Antibody variants against Arp2/3 complex subunit 5

The target was subunit 5 of the actin-related protein 2/3 complex from Agaricomycetes, part of the assembly that nucleates branched actin filaments. Its site was a mostly helical surface mixing alanines with charged and polar side chains.

Target sequence: MDVNFRKIDVDAFDEDVLLESELYDPDPRTPEQAVAEVKAKAAEVRSSLSKGDIPGALATILDNPPYGSNAEEAKNLTLQTLVTVLNSTKSADIPTVVKSLTSDHQDNLMKYLYKGMAIPGWGDVSGSVLLGWHEKLTEVAGTGCIVRTMTDRRLV

Starting antibody Fv: VH: QVQLVQSGAEVKKPGSSVKVSCKASGGSFSDYIMHWVRQAPGQGLEWMGEIFPMLSTTDYNQRFKGRVTITADESTSTAYMELSSLRSEDTAVYYCARDDDEIAALVLAIWGQGTLVTVSS VL: DIVMTQTPLSLSVTPGQPASISCRSSQSLLRSNGKSSLHWYLQKPGQSPQLLIYEASNRLSGVPDRFSGSGSGTDFTLKISRVEAEDVGVYYCMQNLQSPHTFGQGTKLEIK

The two are predicted to dock like this:
């Protein structure tokens, strides 16, 4: 679908106005539900990390992440939770961990890597940690993952 | 096994504030959500709010309209709930409660012993 | 706010007989991962509440197998197959799908 020329017109021509929901499927979660869900996922991640289960922790946080336009708190909490997993993972284990992810989880991971790299001074995560994960994920998932991430309208 | 130990009973005048403490012992603190729940005499349970130190978040039941403040001191593994502008209907037992690793459902698995706060003139 | 309605509010049971408690929510408690955000607590006389069942049907470790939970969406049930004297207290359902978290009114269980 060609969205670049789509008629994002003033409301005076109502039938031609493209609503945000017409550009992509809306997230059915309310902002409050999205936050509660991320907190539940953070608790599951905590449990997985205590058992040394990095693949399980990533699968939990990367599954169906919040993408609603008004869900910024949930999106930020998701990133914070993901960062704890990234920091807990030894560099030598990253290739095995990313290979264990589904294609959908790999794409979501790539989205969050770019989000983290775009934020100056984001938490305590160094740029080298994010770049290391990006390099290994690209090696495993291929550049098609990057293309899908750049064209997916469900923004994290 | 983690235990939650709360501060002792208090008697307060209307219009004043109370600060109840909840100390976690026997486990880590910052990775868990601490909830506050109250129970007026002969009544049911009412969730007041929560703090999640790991994510630096707090969340409050809007019924209290900003009268509740929940904080945590990670160095002492202690959470605090402060309720201001006290009214007689705030007379209740105040509980802290925490989730647990085994469940991962954010449920109130571990409870403190409760703190009776009596508000009377 | 999600309203949680329990029935009955009180029941009196002969030891060894079954008991059943219903909890209804004003909206679905189903999370996107298929789990129900509905939990059951028991508050014994003079004690803090204690968790029995989480996510509608999972017994907490150490809870006797005579307790079982069922239900989905808006309608949930806690069953006790054979009531014992130690089961006396007030039972609460609770939702944590969204803030504020809310409890049912409670069901007082007594022994005849």
């Amino acid at each position: 679908m060609d969205v670049n020329f789509r008629k994002i017109d003033v409301d005076a021509f109502d039938e031609d106005v493209l609503l945000e929901s017409e550009l992509y499927d809306p997230d059915p979660r309310t902002p409050e539900q999205a936050v509660a869900e991320v907190k539940a996922k953070a608790a599951e991640v905590r449990s997985s990390l205590s058992k040394g289960d990095i693949p399980g922790a990533l699968a939990t946080i990367l599954d169906n992440p919040p993408y609603g336009s008004n869900a910024e708190e949930a999106k930020n909490l998701t990133l914070q939770t993901l960062v704890t997993v990234l920091n807990s993972t030894k560099s030598a284990d990253i290739p095995t961990v990313v290979k264990s992810l589904t294609s959908d989880h790999q794409d979501n991971l790539m989205k969050y890597l770019y989000k983290g790299m775009a934020i100056p001074g984001w938490g305590d995560v160094s740029g080298s940690v994010l770049l290391g994960w990006h390099e290994k994920l690209t090696e495993v998932a291929g550049t098609g993952c990057i293309v899908r991430t750049m064209t997916d309208r469900r923004l994290v | 096994q983690v235990q939650l130990v709360q501060s002792g009973a208090e008697v307060k005048k209307p219009g004043s504030s109370v600060k109840v403490s909840c100390k976690a012992s026997g486990g880590s603190f910052s990775d868990y959500i601490m909830h506050w729940v109250r129970q007026a005499p002969g009544q049911g349970l009412e969730w007041m709010g929560e703090i999640f130190p790991m994510l630096s978040t707090t969340d409050y039941n809007q019924r209290f309209k900003g009268r509740v403040t929940i904080t945590a001191d990670e160095s002492t593994s202690t959470a605090y709930m402060e309720l201001s502008s006290l009214r007689s209907e705030d007379t209740a037992v105040y509980y802290c409660a925490r989730d647990d690793d085994e469940i991962a459902a954010l449920v109130l698995a571990i409870w403190g012993q409760g703190t009776l706060v009596t508000v009377s003139s | 706010d999600i309203v949680m309605t329990q029935t009955p509010l009180s029941l009196s049971v002969t030891p060894g007989q079954p008991a059943s408690i219903s909890c209804r929510s004003s909206q679905s408690l189903l999370r996107s991962n298929g789990k129900s955000s509905l939990h059951w607590y028991l508050q014994k006389p003079g004690q803090s509440p204690q968790l029995l069942i989480y996510e509608a049907s999972n017994r907490l470790s150490g809870v006797p197998d005579r307790f079982s939970g069922s239900g989905s969406g808006t309608d949930f049930t806690l069953k006790i197959s054979r009531v014992e004297a130690e089961d006396v207290g007030v039972y609460y359902c609770m939702q944590n799908l969204q803030s504020p978290h809310t409890f049912g009114q409670g069901t007082k269980l007594e022994i005849k």

All structures and effects described here were computed, and none was confirmed by experiment. Antibody residues are marked VH or VL, and numbering runs sequentially along each chain.

At the start, VH Asp99 and Asp101 formed salt bridges with target Arg46, and VH Glu50 formed one with target Lys39. VH Phe52, Leu55 and Leu106 supplied nonpolar contacts, while VL Ser32 hydrogen-bonded to target Glu37.

Round 1 made VH D31A/D101A. VH Asp31 had rested against target Arg46 with a backbone hydrogen bond, while VH Asp101 had both its salt bridge and a backbone hydrogen bond to target Ser47. The pair was predicted to strengthen binding and became the running best. VH Ala31 kept the old contacts, VH Ala101 traded its own for packing against target Ala43, and VH Leu55 and Ala105 reached target Ala42 and Ala40, respectively. A closer fit over these alanines may have outweighed the lost bridge.

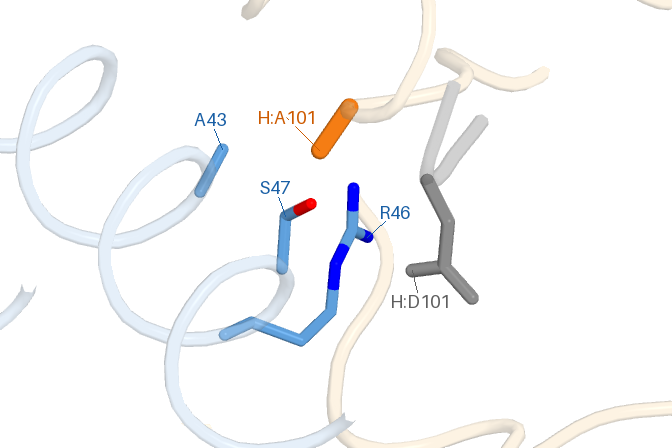
VH D101A is shown near target Ala43, Arg46 and Ser47, with the old side chain gray, the new one orange and target residues blue. These views use one predicted model apiece and draw its polar contacts as dashes; the discussion ignores those that don't recur across predictions.

Round 2 tried VH I33Q/D99I with VL L97Y. VH Ile33 had grazed target Lys39, VH Asp99 had paired with target Arg46, and VL Leu97 had leaned on target Gln33. Binding was predicted to weaken sharply, so the running best stood. The variant could not be placed reliably on the target. Removing the charge opposite target Arg46 was a plausible cause, though not an isolated one.

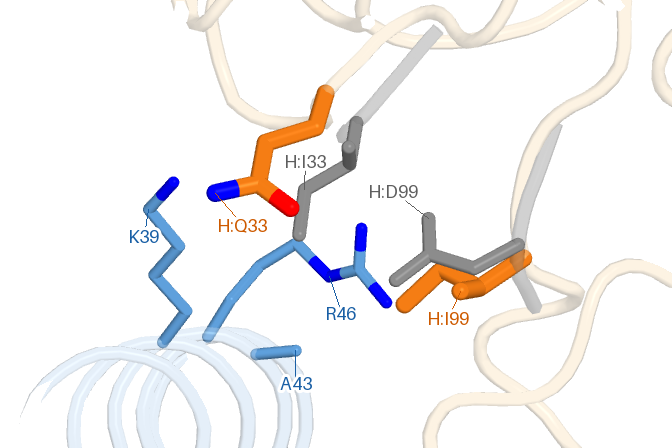
VH I33Q/D99I is overlaid on the earlier pose near target Lys39, Ala43 and Arg46.

Round 3 introduced VH Y32S/D59Q, where the tyrosine had lain against target Arg46 and the aspartate had just reached target Lys39. These changes were predicted to diminish binding greatly and were dropped. No dependable pose emerged, leaving it unclear whether the lost ring or the lost charge mattered more.

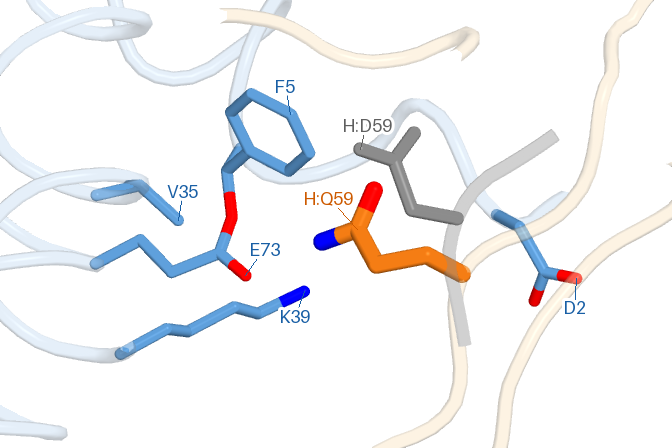
VH D59Q is shown with target residues including Val35, Lys39 and Glu73.

Round 4 made VH A31D/A105S. VH Ala31 had packed against and hydrogen-bonded to target Arg46, and VH Ala105 had touched target Ala40. Predicted binding was essentially unchanged, and the running best stayed. VH Asp31 kept the packing without the bond, VH Ser105 only brushed target Ala40 and Glu44, and VH Ala101 left target Ala43. These small contacts apparently mattered little together.

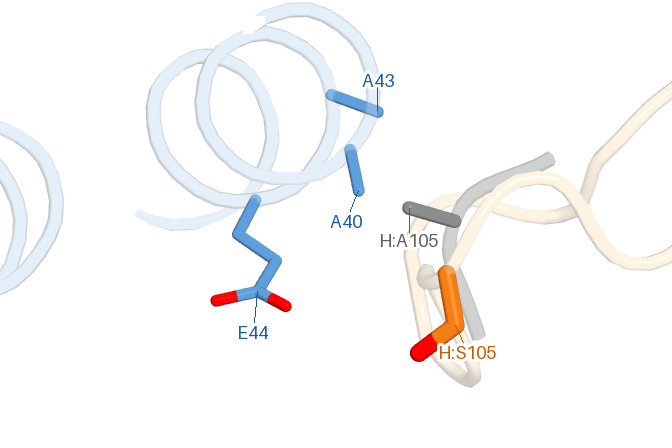
VH A105S is shown beside target Ala40, Ala43 and Glu44.

Round 5 brought VH A31E/L106Y, replacing the alanine beside target Arg46 and a leucine lying against target Ala36 and Lys39. Predicted to boost binding, this variant became the running best. VH Glu31 retained the packing and backbone bond, and VH Tyr106 added target Ala40 to the leucine's contacts. Contact with target Ala43 passed from VH Ala101 to VH Ala105. The broader ring may have covered the helix better, although an acid near target Arg46 could also have helped.

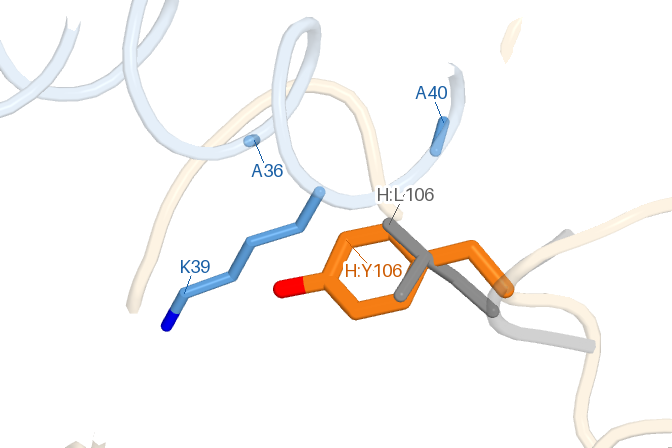
VH L106Y is shown against target Ala36, Lys39 and Ala40.

Round 6 combined VH Y32Q/A101Q with VL L97T. VH Tyr32 had pressed on target Arg46, VH Ala101 had skimmed target Arg46 and Ser47, and VL Leu97 had met target Gln33. The set was predicted to strengthen binding and was carried forward. VH Gln101 packed against target Arg46 and made a backbone hydrogen bond to target Ser47, while VH Gln32 and VL Thr97 made only glancing contacts. VH Asp59 gained a salt bridge to target Lys39, and VH Ile33 and Met54 reached target Arg46 and Thr84, respectively, though some packing on target Ala40, Leu77 and Gln80 disappeared. The new polar bonds may have more than repaid those losses.

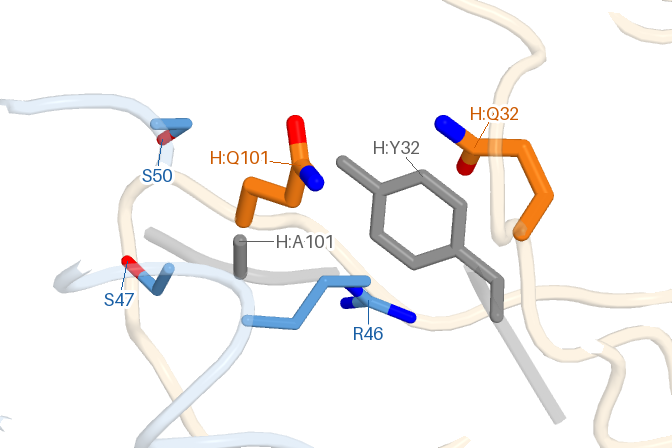
VH Y32Q/A101Q is shown near target Arg46, Ser47 and Ser50.

Round 7 paired VH D99E with VL K35S, whose original residues had formed salt bridges with target Arg46 and Glu44, respectively. The changes were predicted to weaken binding severely and were discarded. No trustworthy pose resulted. Glutamate keeps the charge but may have been too long, or losing the lysine's bridge may have been enough.

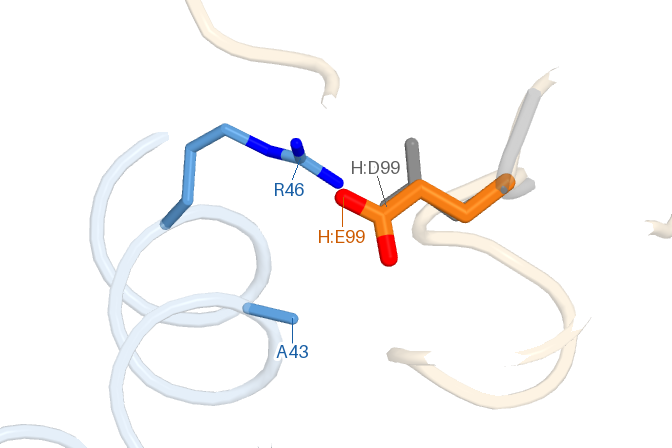
VH D99E is overlaid on the earlier pose beside target Ala43 and Arg46.

Round 8 tried VH D99G with VL S32V. The aspartate had bridged to target Arg46, and the serine had hydrogen-bonded to target Glu37 and Asn64. This pair was predicted to diminish binding, leaving the running best in place. The antibody sat differently, and neither new residue held a consistent contact, probably because neither side chain could replace the lost polar bonds.

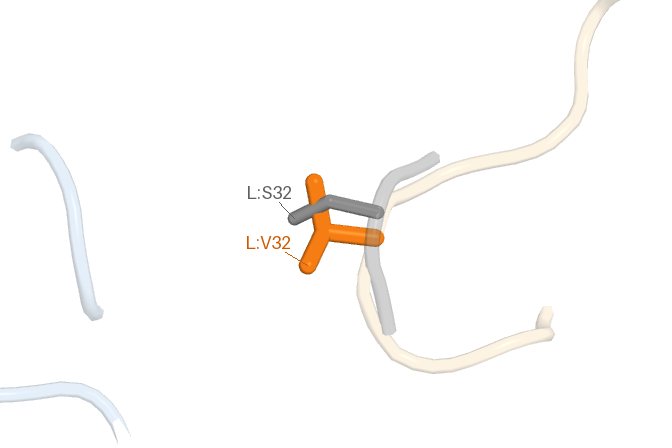
VL S32V is shown with the old binder overlaid on the new pose and no target residue close enough to draw.

Round 9 made VH D99Y/A104K, replacing the partner of target Arg46 and an alanine lightly touching target Glu44 and Ser47. Binding was predicted to diminish steeply, and neither change was kept. The pose was uncertain, but two bulky side chains may have crowded the loop while making it less attractive to the arginine.

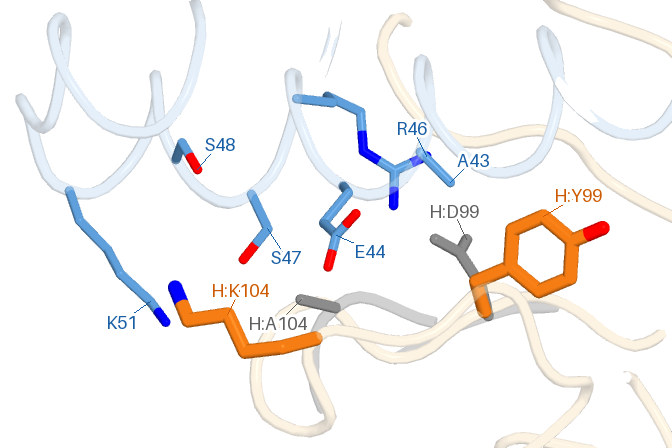
VH D99Y/A104K is overlaid on the earlier pose near target residues including Glu44, Arg46 and Ser47.

Round 10 joined VH Y106L to VL S32F. The tyrosine had covered target Lys39 and Ala40, and the serine had bonded to target Glu37 and Asn64. Together they were predicted to weaken binding greatly and were set aside. No reliable placement was found. Phenylalanine cannot make serine's side-chain hydrogen bonds, which may have compounded the loss of the VH ring.

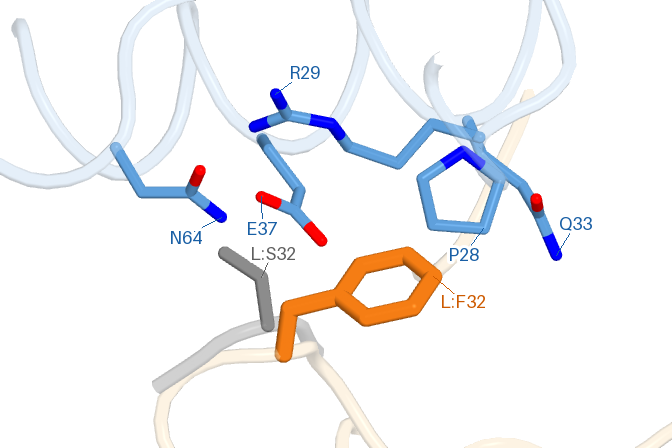
VL S32F is shown with target residues including Gln33, Glu37 and Asn64.

Round 11 introduced VH E31L/E50D/L55V. VH Glu31 had contacted target Arg46, and VH Glu50 had bridged to target Lys39. VH Leu55 had nestled against target Lys39, Ala42 and Leu77, with a backbone hydrogen bond to target Gln80. The trio was predicted to diminish binding sharply and was dropped. With the pose unresolved, one possible explanation was that the shorter residues at VH 50 and 55 no longer reached their partners.

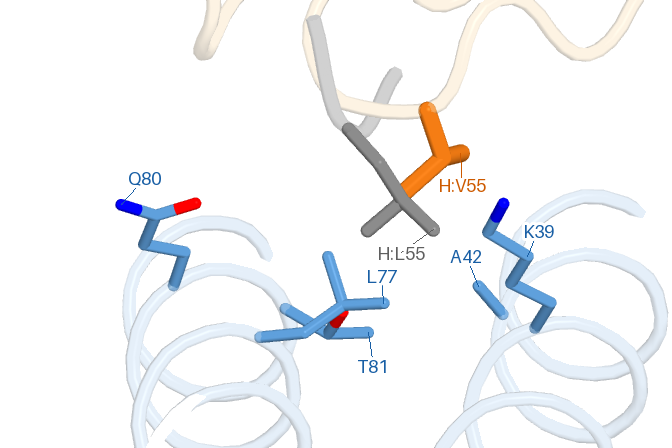
VH L55V is shown among target Lys39, Ala42, Leu77, Gln80 and Thr81.

Round 12 tried VH F52I/A104V. The phenylalanine had rested on target Lys39 and Ala42, and the alanine had grazed target Glu44 and Ser47. A large weakening of binding was predicted, so the running best held. VH Ile52 touched target Leu77 instead, and VH Val104 met target Glu44. VH Ile33 shifted from target Arg46 to Lys39, VH Leu55 gained packing on target Gln80, and VH Met54 lost target Arg46 and Thr84. The ring may have helped seat its neighbors.

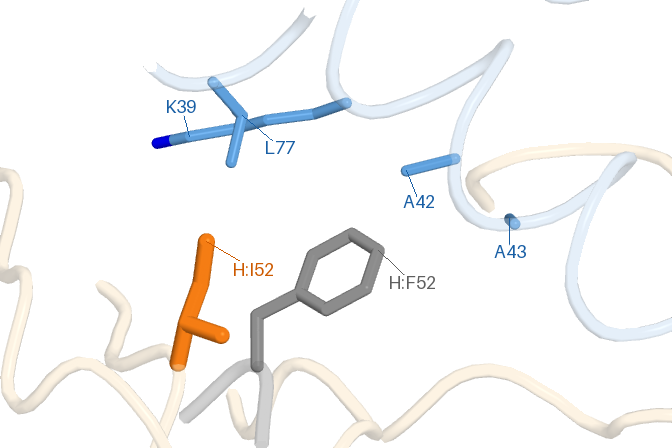
VH F52I is shown near target Lys39, Ala42, Ala43 and Leu77.

Round 13 combined VH Y106L with VL Q98L. The tyrosine had lain over target Lys39 and Ala40, and the glutamine against target Glu32. The changes were predicted to weaken binding severely and were not retained. VL Leu98 contacted target Glu32 and Gln33, but VH Leu106 scarcely reached the tyrosine's partners. VH Leu55 lost its bond to target Gln80, and VH Gln101 its packing on target Arg46, suggesting a wider loosening.

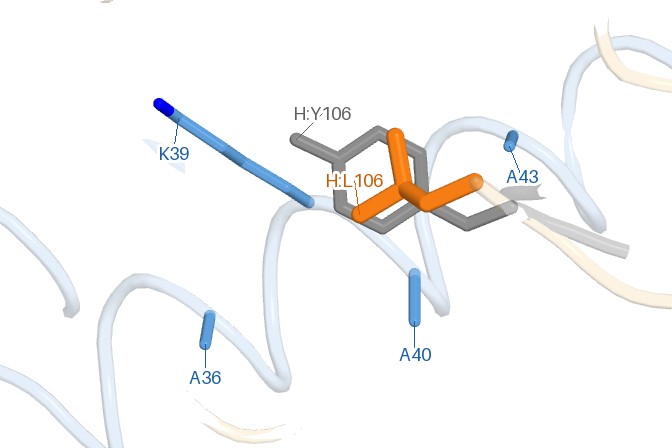
VH Y106L is shown beside target Ala36, Lys39, Ala40 and Ala43.

Round 14 paired VH F52I with VL N96Y. The phenylalanine had covered target Lys39 and Ala42, while the asparagine had brushed target Ala36. Binding was predicted to diminish greatly, and the running best remained. No credible pose was available to explain this, though losing the VH ring was again a candidate.

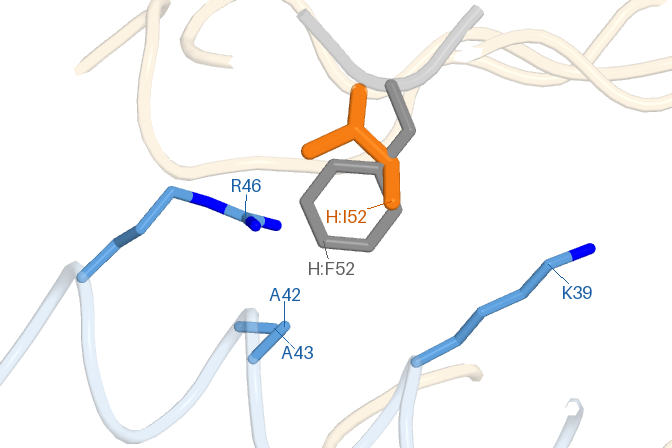
VH F52I is shown with target Lys39, Ala42, Ala43 and Arg46.

The overall best came from round 6 and differed from the start by VH D31E/Y32Q/D101Q/L106Y and VL L97T. Together these changes were predicted to strengthen binding greatly, with moderate confidence in the modelled interface.

Final sequence: VH: QVQLVQSGAEVKKPGSSVKVSCKASGGSFSEQIMHWVRQAPGQGLEWMGEIFPMLSTTDYNQRFKGRVTITADESTSTAYMELSSLRSEDTAVYYCARDDQEIAAYVLAIWGQGTLVTVSS VL: DIVMTQTPLSLSVTPGQPASISCRSSQSLLRSNGKSSLHWYLQKPGQSPQLLIYEASNRLSGVPDRFSGSGSGTDFTLKISRVEAEDVGVYYCMQNTQSPHTFGQGTKLEIK

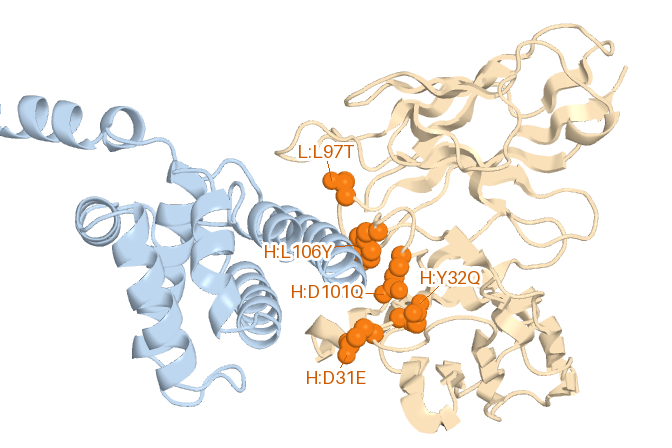
The whole final complex is shown with the target pale blue, the binder pale orange and side chains that differ from the start as orange spheres.

The predictions favored a binder that met this target's charges with opposite ones: VH Asp99 for target Arg46, VH Glu50 and Asp59 for target Lys39, and VL Lys35 for target Glu44. They also favored aromatic rings at VH 52 and 106 over target Lys39 and its neighboring alanines, with nonpolar VH Met54 and Leu55 alongside. VH Glu31 and Gln101 suited the surroundings of target Arg46, and a small hydrogen-bonding residue at VL 32 suited target Glu37 and Asn64. Because changes always came in groups, these preferences remained inferences. The changes to avoid were those that recurred in variants predicted to bind more weakly: replacing VH Asp99, trading either ring for an aliphatic side chain, and making VL 32 hydrophobic.